Q: How can a small helical binder grip a surface where aromatic and aliphatic side chains lie among polar ones, which need hydrogen-bond partners once water is displaced? The target is a TLDc domain-containing protein from the DPANN group.

Target: MTLNFTETLPDALRSIRHTGEYYEFIVHEKEMPLQDPMLNMMITQYGNSKWNVVDLLNAQYSTVLPEKFDLYNWLHYNDNDEVAYFLNEVGSNTLTHSEFKAPHAFRIWLGTNGFIIGVQQNGKGFNAKEVDEKQIKSNEGAAFTFFRNCRSTIFFDNVQETRIVFMEYRFYNV

Starting minibinder: SEAEEIRQLIKKFKKRVKEGVKIRRGRKHPNEEVIKALVEEAEQAVKDTKEALKNKDPKLTPDKVRKIFITILVKLY

A model of the two together, with the target as the first chain:
Amino acid sequence: MTLNFTETLPDALRSIRHTGEYYEFIVHEKEMPLQDPMLNMMITQYGNSKWNVVDLLNAQYSTVLPEKFDLYNWLHYNDNDEVAYFLNEVGSNTLTHSEFKAPHAFRIWLGTNGFIIGVQQNGKGFNAKEVDEKQIKSNEGAAFTFFRNCRSTIFFDNVQETRIVFMEYRFYNV
Amino acid sequence: SEAEEIRQLIKKFKKRVKEGVKIRRGRKHPNEEVIKALVEEAEQAVKDTKEALKNKDPKLTPDKVRKIFITILVKLY
């Protein structure tokens, strides 16, 4: 569907009509176990960064969006809010499955026809095609299930060794 | 022991839940209904973990408990 193993950031930037506006929210550079007081700060910074992205997009696009993005839509299983789903599912996978590593950064590119969110992780990266195939066979993986079914385009910095997962959100005019 | 490690995880988790509620209430977008639901989920997770520990459930490990607890903290924070 919208999971795309061939799209690139330059093409996505053209597709959203990128304005040159770019933002990043650094979560944390250090990896700490759960029982460490530093981990509480990392979880806090992760939460703050997610809301900063949501607040930025709502502020920038208030006149073109039919509804505001709201991270709580994910908790209520409202998958029409693809921003809430993307930020929560990708960030949660990083925190729970990458040996307690937080996402390093949330990266945002603004355009007149949409925006791109990049969630960058620390570490070695992963083979996105292999993870997708393995999770289809095992019927697991909430994040990749979302990627296959969302309206936005999901793509990767390097499919063979992914360190950034992107969502390209395009506005539609009727 | 694993049992003692799990007891310490419960103690730390309860403290982190309280801290997370305080942080959430200080944010631009609180939401008391959501906070209440997440606190209830956290309380249920502690109750389930304590029951599994009492019953000496062989599937209960410190790593499994950590994953359950951090998933809830991610929702709260």

A: Initially, binder Ile23, Leu73, Val74 and Tyr77 cover target Ile43, Thr44 and Tyr46, while the loop after helix 1 reaches target Asn48, Trp51 and Tyr72. Each round alters the template, meaning the best design so far. All structures and effects here are computed, not measured.

Q: What does K75E+Y77W do?

A: It gives a poorer predicted binder. In the template, Lys75 rests on target Trp74 and Leu75, and Tyr77 on target Ile43 and Thr44. The variant cannot be placed reliably, so either the reversed charge or the larger ring could be responsible.

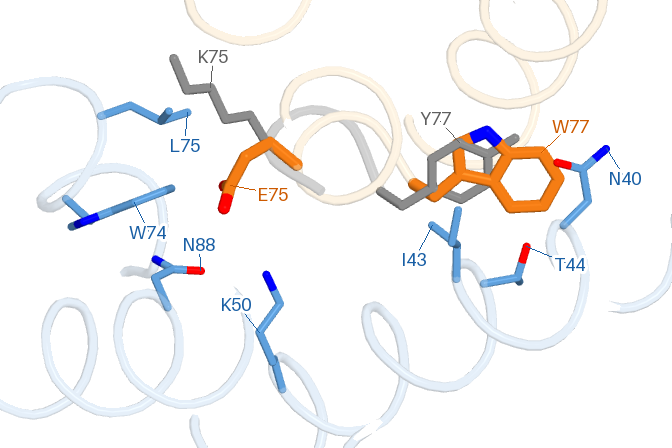
K75E+Y77W overlaid on the template's pose, with old side chains gray, new ones orange, and target residues, including Ile43 and Trp74, blue. The close-ups each come from a single predicted structure, whose polar contacts are dashed; the text goes by what most predictions agree on, which may be fewer bonds.

Q: And K12E+K59N+K75A?

A: Computed binding goes up sharply, making this the template. On helix 3, Ala75 meets target Asn88 instead of Trp74 and Leu75. Binder Ile70 gains target Ser92, while Arg24 moves from target Tyr72 to Trp51 and His29 does the reverse. Binder positions 12 and 59 make no lasting contact, so the smaller alanine may let the binder settle differently, though its effect is not isolated.

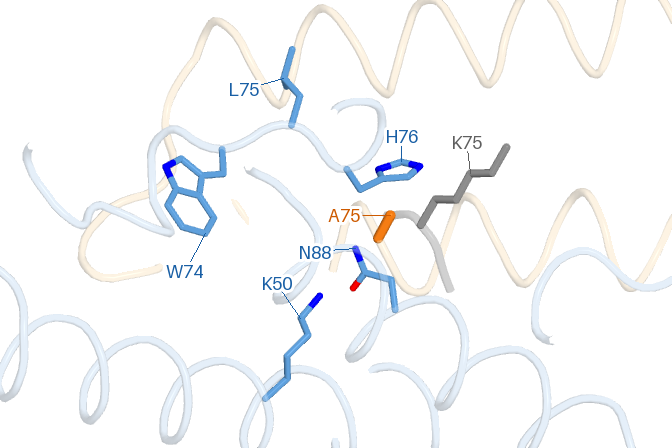
K75A beside target Trp74, Leu75 and Asn88.

Q: What about E4D+V34E?

A: The pair is computed to be strongly unfavorable, with no dependable pose. Binder Glu4 lies outside the interface, whereas Val34 on helix 2 touches target Leu75. These contacts alone do not explain the loss.

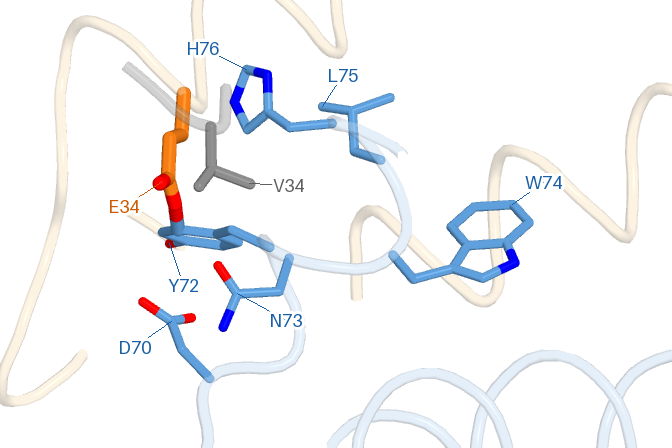
V34E near target Tyr72, Leu75 and His76.

Q: And V34E+D63K?

A: Predicted binding is essentially unchanged, and the template stays. Binder Glu34 grazes target Leu75 and His76, while position 63 remains out of contact. Glutamate at 34 can apparently be tolerated.

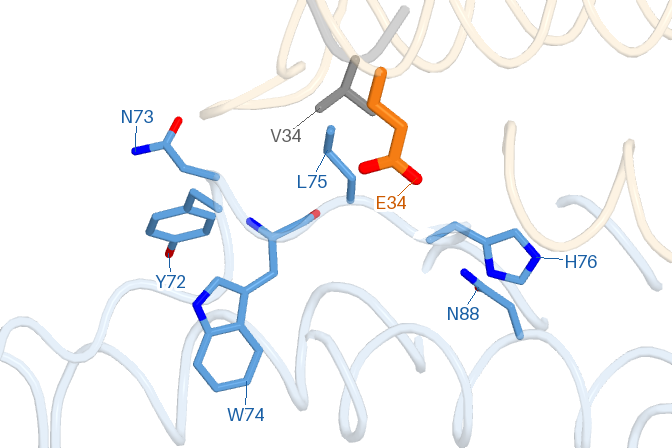
V34E with target Leu75, His76 and Asn88.

Q: How does R24E+K67L fare?

A: It is predicted to bind far more weakly. Template Arg24 lies against target Trp51, and Lys67 against target Thr96. An aromatic face generally suits a cation better than a carboxylate, a possible explanation that the uncertain pose cannot confirm.

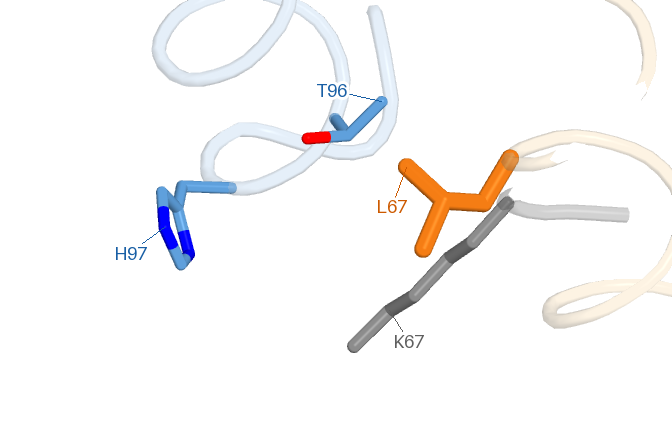
K67L beside target Thr96 and His97.

Q: What comes of V34E+T71S?

A: This is a better predicted binder and becomes the template. Glu34 keeps the contact with target Leu75, while Ser71 loses threonine's hydrogen bond to target Ser92. Elsewhere, binder Arg16 gains a hydrogen bond to the target's Pro37 backbone, and binder Glu33 gains one to target His76. The benefit may thus be indirect, and neither substitution earns sole credit.

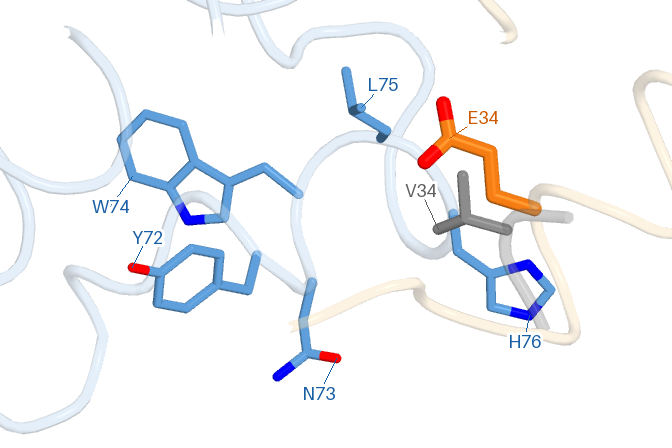
V34E alongside target Trp74, Leu75 and His76.

Q: And I23H+E33Y?

A: Computed binding drops steeply. Binder His23 hydrogen-bonds to target Asn48, where isoleucine only brushed Thr44. But binder Tyr33 leans on target Leu75, giving up the His76 bond, and binder Arg16 loses its bond too. Those losses seem to outweigh the gain.

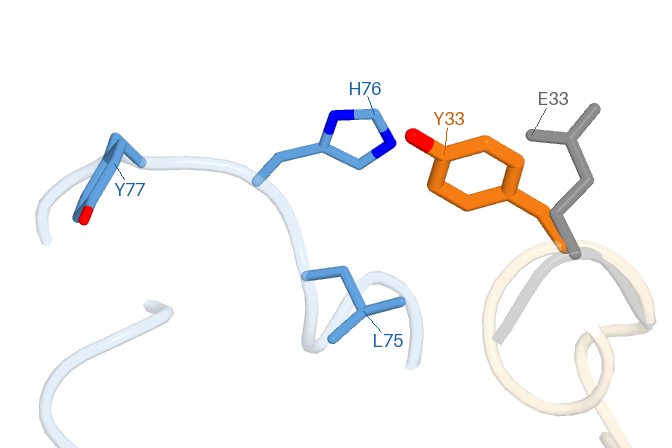
E33Y near target Leu75, His76 and Tyr77.

Q: What happens with E12R+R27H+E33G?

A: The set is predicted to destabilize the complex greatly. Binder position 12 trades contact with target Met38 for a salt bridge to Asp36, and binder Lys28 pairs with target Asp55. However, His27 loses arginine's hold on target Asn48 and Trp51, Gly33 releases target His76, and binder Arg16 and Asn31 lose their bonds to the target backbone. New salt bridges apparently cannot compensate.

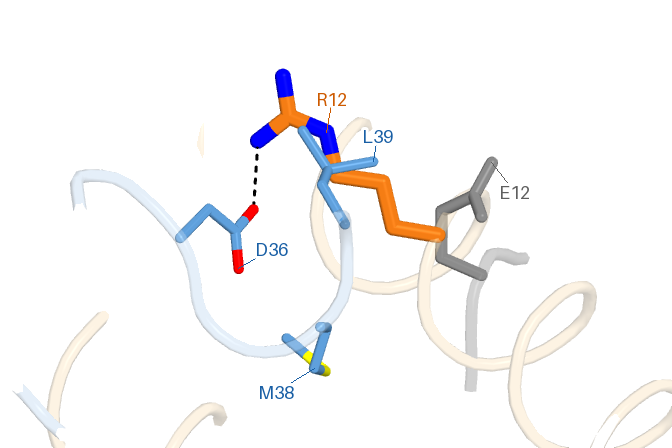
E12R with target Asp36, Met38 and Leu39.

Q: How about R24L+E34R?

A: That is a much poorer predicted binder, without a trustworthy pose. Leucine removes the positive charge beside target Trp51, and arginine reverses the charge beside target Leu75. Either could disturb the fit.

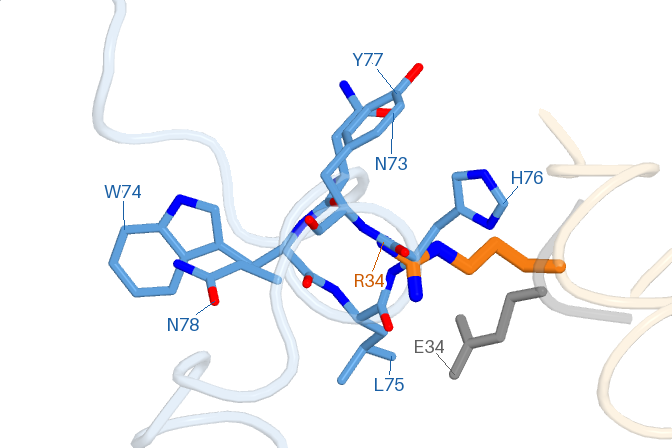
E34R overlaid on the template's pose, near target Leu75 and His76.

Q: And E12R+R27Y+A75V?

A: Predicted binding is far weaker, and no clear arrangement emerges. Tyrosine may fail to reproduce binder Arg27's bond to target Asn48, and branched valine may crowd target Lys50 and Asn88. The change next to target Met38 could also contribute.

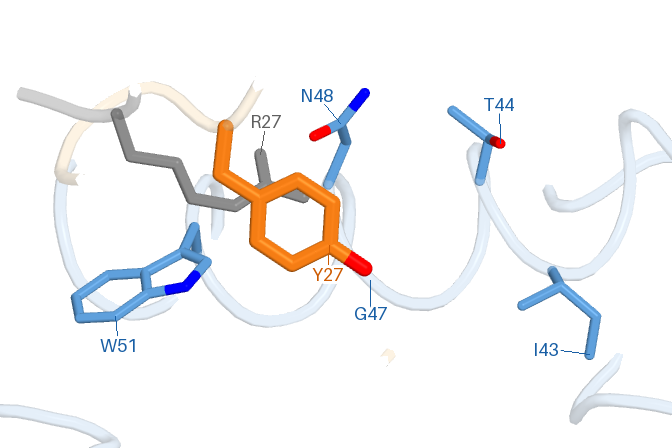
R27Y beside target Gly47, Asn48 and Trp51.

Q: What does R27E+L73M give?

A: It is computed to be highly unfavorable. The pose is unresolved, but glutamate would put a shorter, negative side chain by target Asn48 and Trp51. Methionine keeps the hydrophobic character facing target Ile43, so the binder's loop substitution seems the likelier cause.

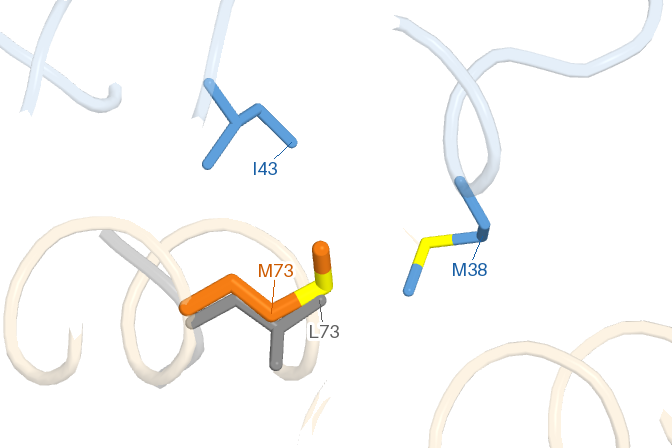
L73M near target Met38 and Ile43.

Q: And L73K+A75G?

A: Computed binding falls a long way, leaving the placement uncertain. Lysine brings charge to a hydrophobic contact with target Ile43, while glycine may loosen the binder's helix 3 near target Lys50 and Asn88.

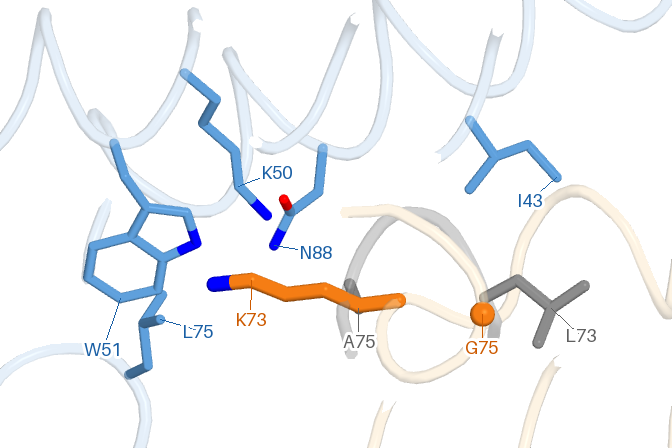
L73K+A75G overlaid on the template's pose, with target Ile43, Lys50 and Asn88.

Q: What follows from H29M+N31L+E33Y?

A: The variant is predicted to bind much more weakly. Binder Met29 still touches target Tyr72, but Leu31 cannot make asparagine's hydrogen bond to that residue's backbone. Tyr33 loses target His76, and binder Arg16 and Ile70 leave target Pro37. Greasier side chains seem a poor exchange for these polar links.

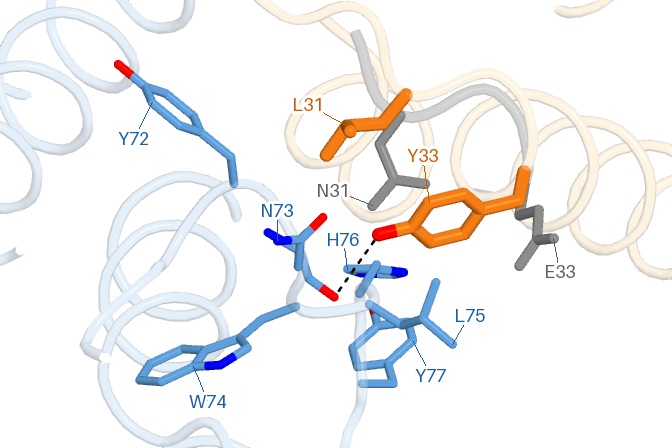
N31L and E33Y near target Tyr72, Asn73 and His76.

Q: And Q8I+I23H+H29M?

A: Substantial destabilization is predicted. Binder position 8 stays out of contact, while His23 and Met29 only skim target Asn48 and Tyr72, respectively. Binder Ile70 gains target Phe100, but the binder's Arg16, Arg27 and Asn31 all lose hydrogen bonds, suggesting a shifted interface.

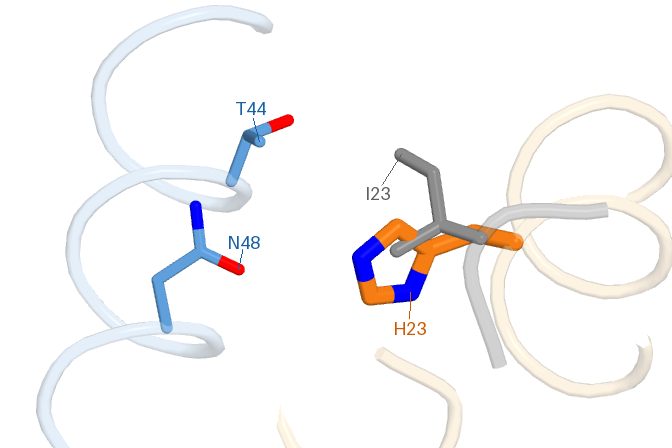
I23H beside target Thr44 and Asn48.

Q: What about R16L+R27F+K67R?

A: Computed binding goes down heavily, with no reliable pose. Leucine and phenylalanine side chains cannot donate the arginines' hydrogen bonds to target Pro37 and Asn48. That plausibly matters more than the conservative change near target Thr96.

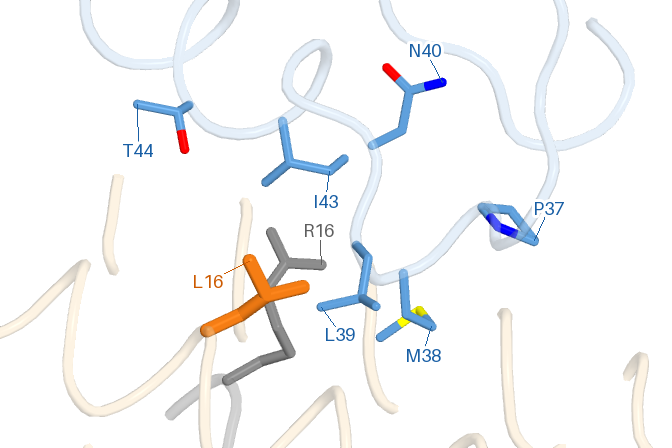
R16L with target Pro37, Met38 and Asn40.

Q: How does I23V+R24K+Y77I turn out?

A: It makes a far poorer predicted binder, of uncertain orientation. Isoleucine removes the ring covering target Ile43 and Thr44, lysine lacks arginine's flat group against target Trp51, and valine shortens a marginal contact with target Thr44. Shape may matter even when charge is preserved.

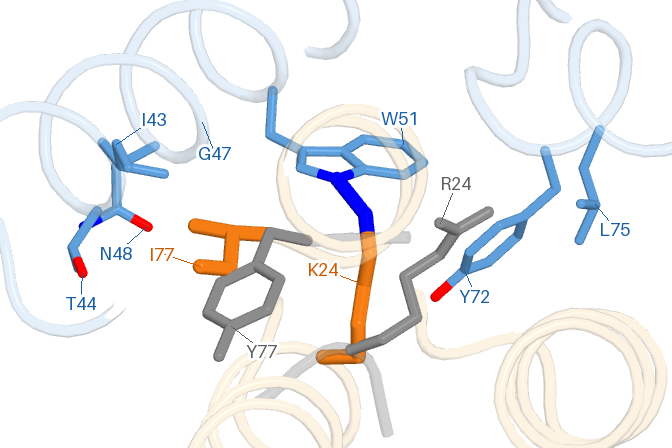
R24K and Y77I near target Ile43, Thr44 and Trp51.

Q: And L9F+R16K+A75L?

A: This is computed to be very unfavorable, and its contacts cannot be assigned. Phenylalanine adds bulk near target Asp36 and Met38, lysine may miss the target's Pro37 backbone, and leucine may be too large beside target Lys50 and Asn88.

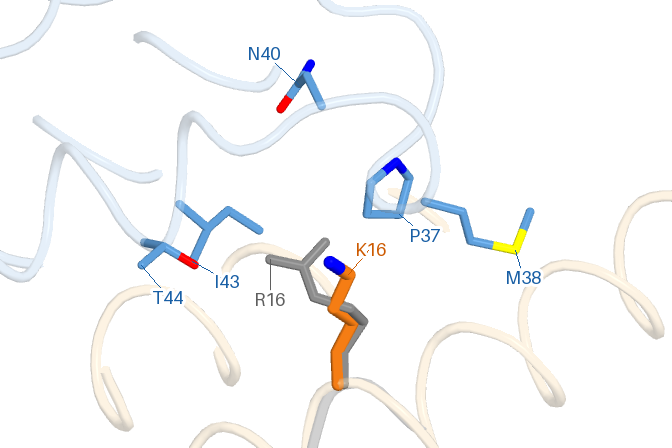
R16K overlaid on the template's pose, near target Pro37 and Met38.

Q: Which design is best overall?

A: The template from round six, carrying K12E+V34E+K59N+T71S+A75 in place of Lys75, is predicted to bind far more tightly than the start, with a confidently modelled interface.

Final minibinder: SEAEEIRQLIKEFKKRVKEGVKIRRGRKHPNEEEIKALVEEAEQAVKDTKEALKNKDPNLTPDKVRKIFISILVALY

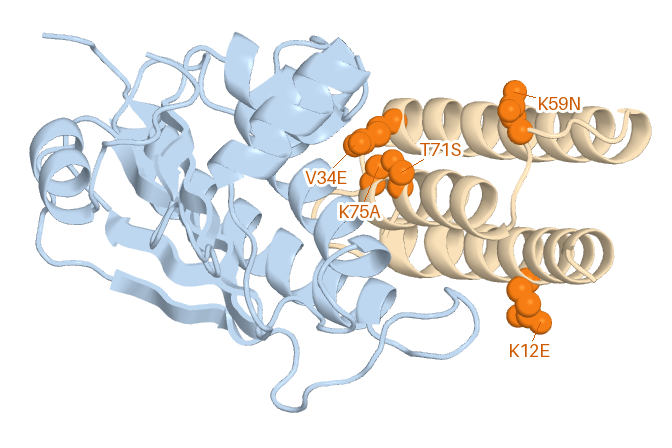
The final complex, with the target pale blue, the binder pale orange and side chains that differ from the start as orange spheres.

Q: What does this target want from a binder?

A: The predictions favor a hydrophobic face at the binder's C-terminal end: Ile70, Leu73 and Tyr77 around target Ile43, Val74 against target Tyr46, and a small alanine at binder position 75. They also favor binder Arg24 and Arg27 against target Trp51, His29 on target Tyr72, and Glu34 or Val34 on target Leu75. Hydrogen bonds complete the site, from binder Arg16 and Asn31 to the target backbone at Pro37 and Tyr72, from Arg27 to target Asn48, and from Glu33 to target His76.

They disfavor replacing those arginines, trading the polar links for hydrophobic bulk, putting charge at binder position 73, or changing Ala75 or Tyr77. Because every round combines substitutions, each single-position preference remains an inference.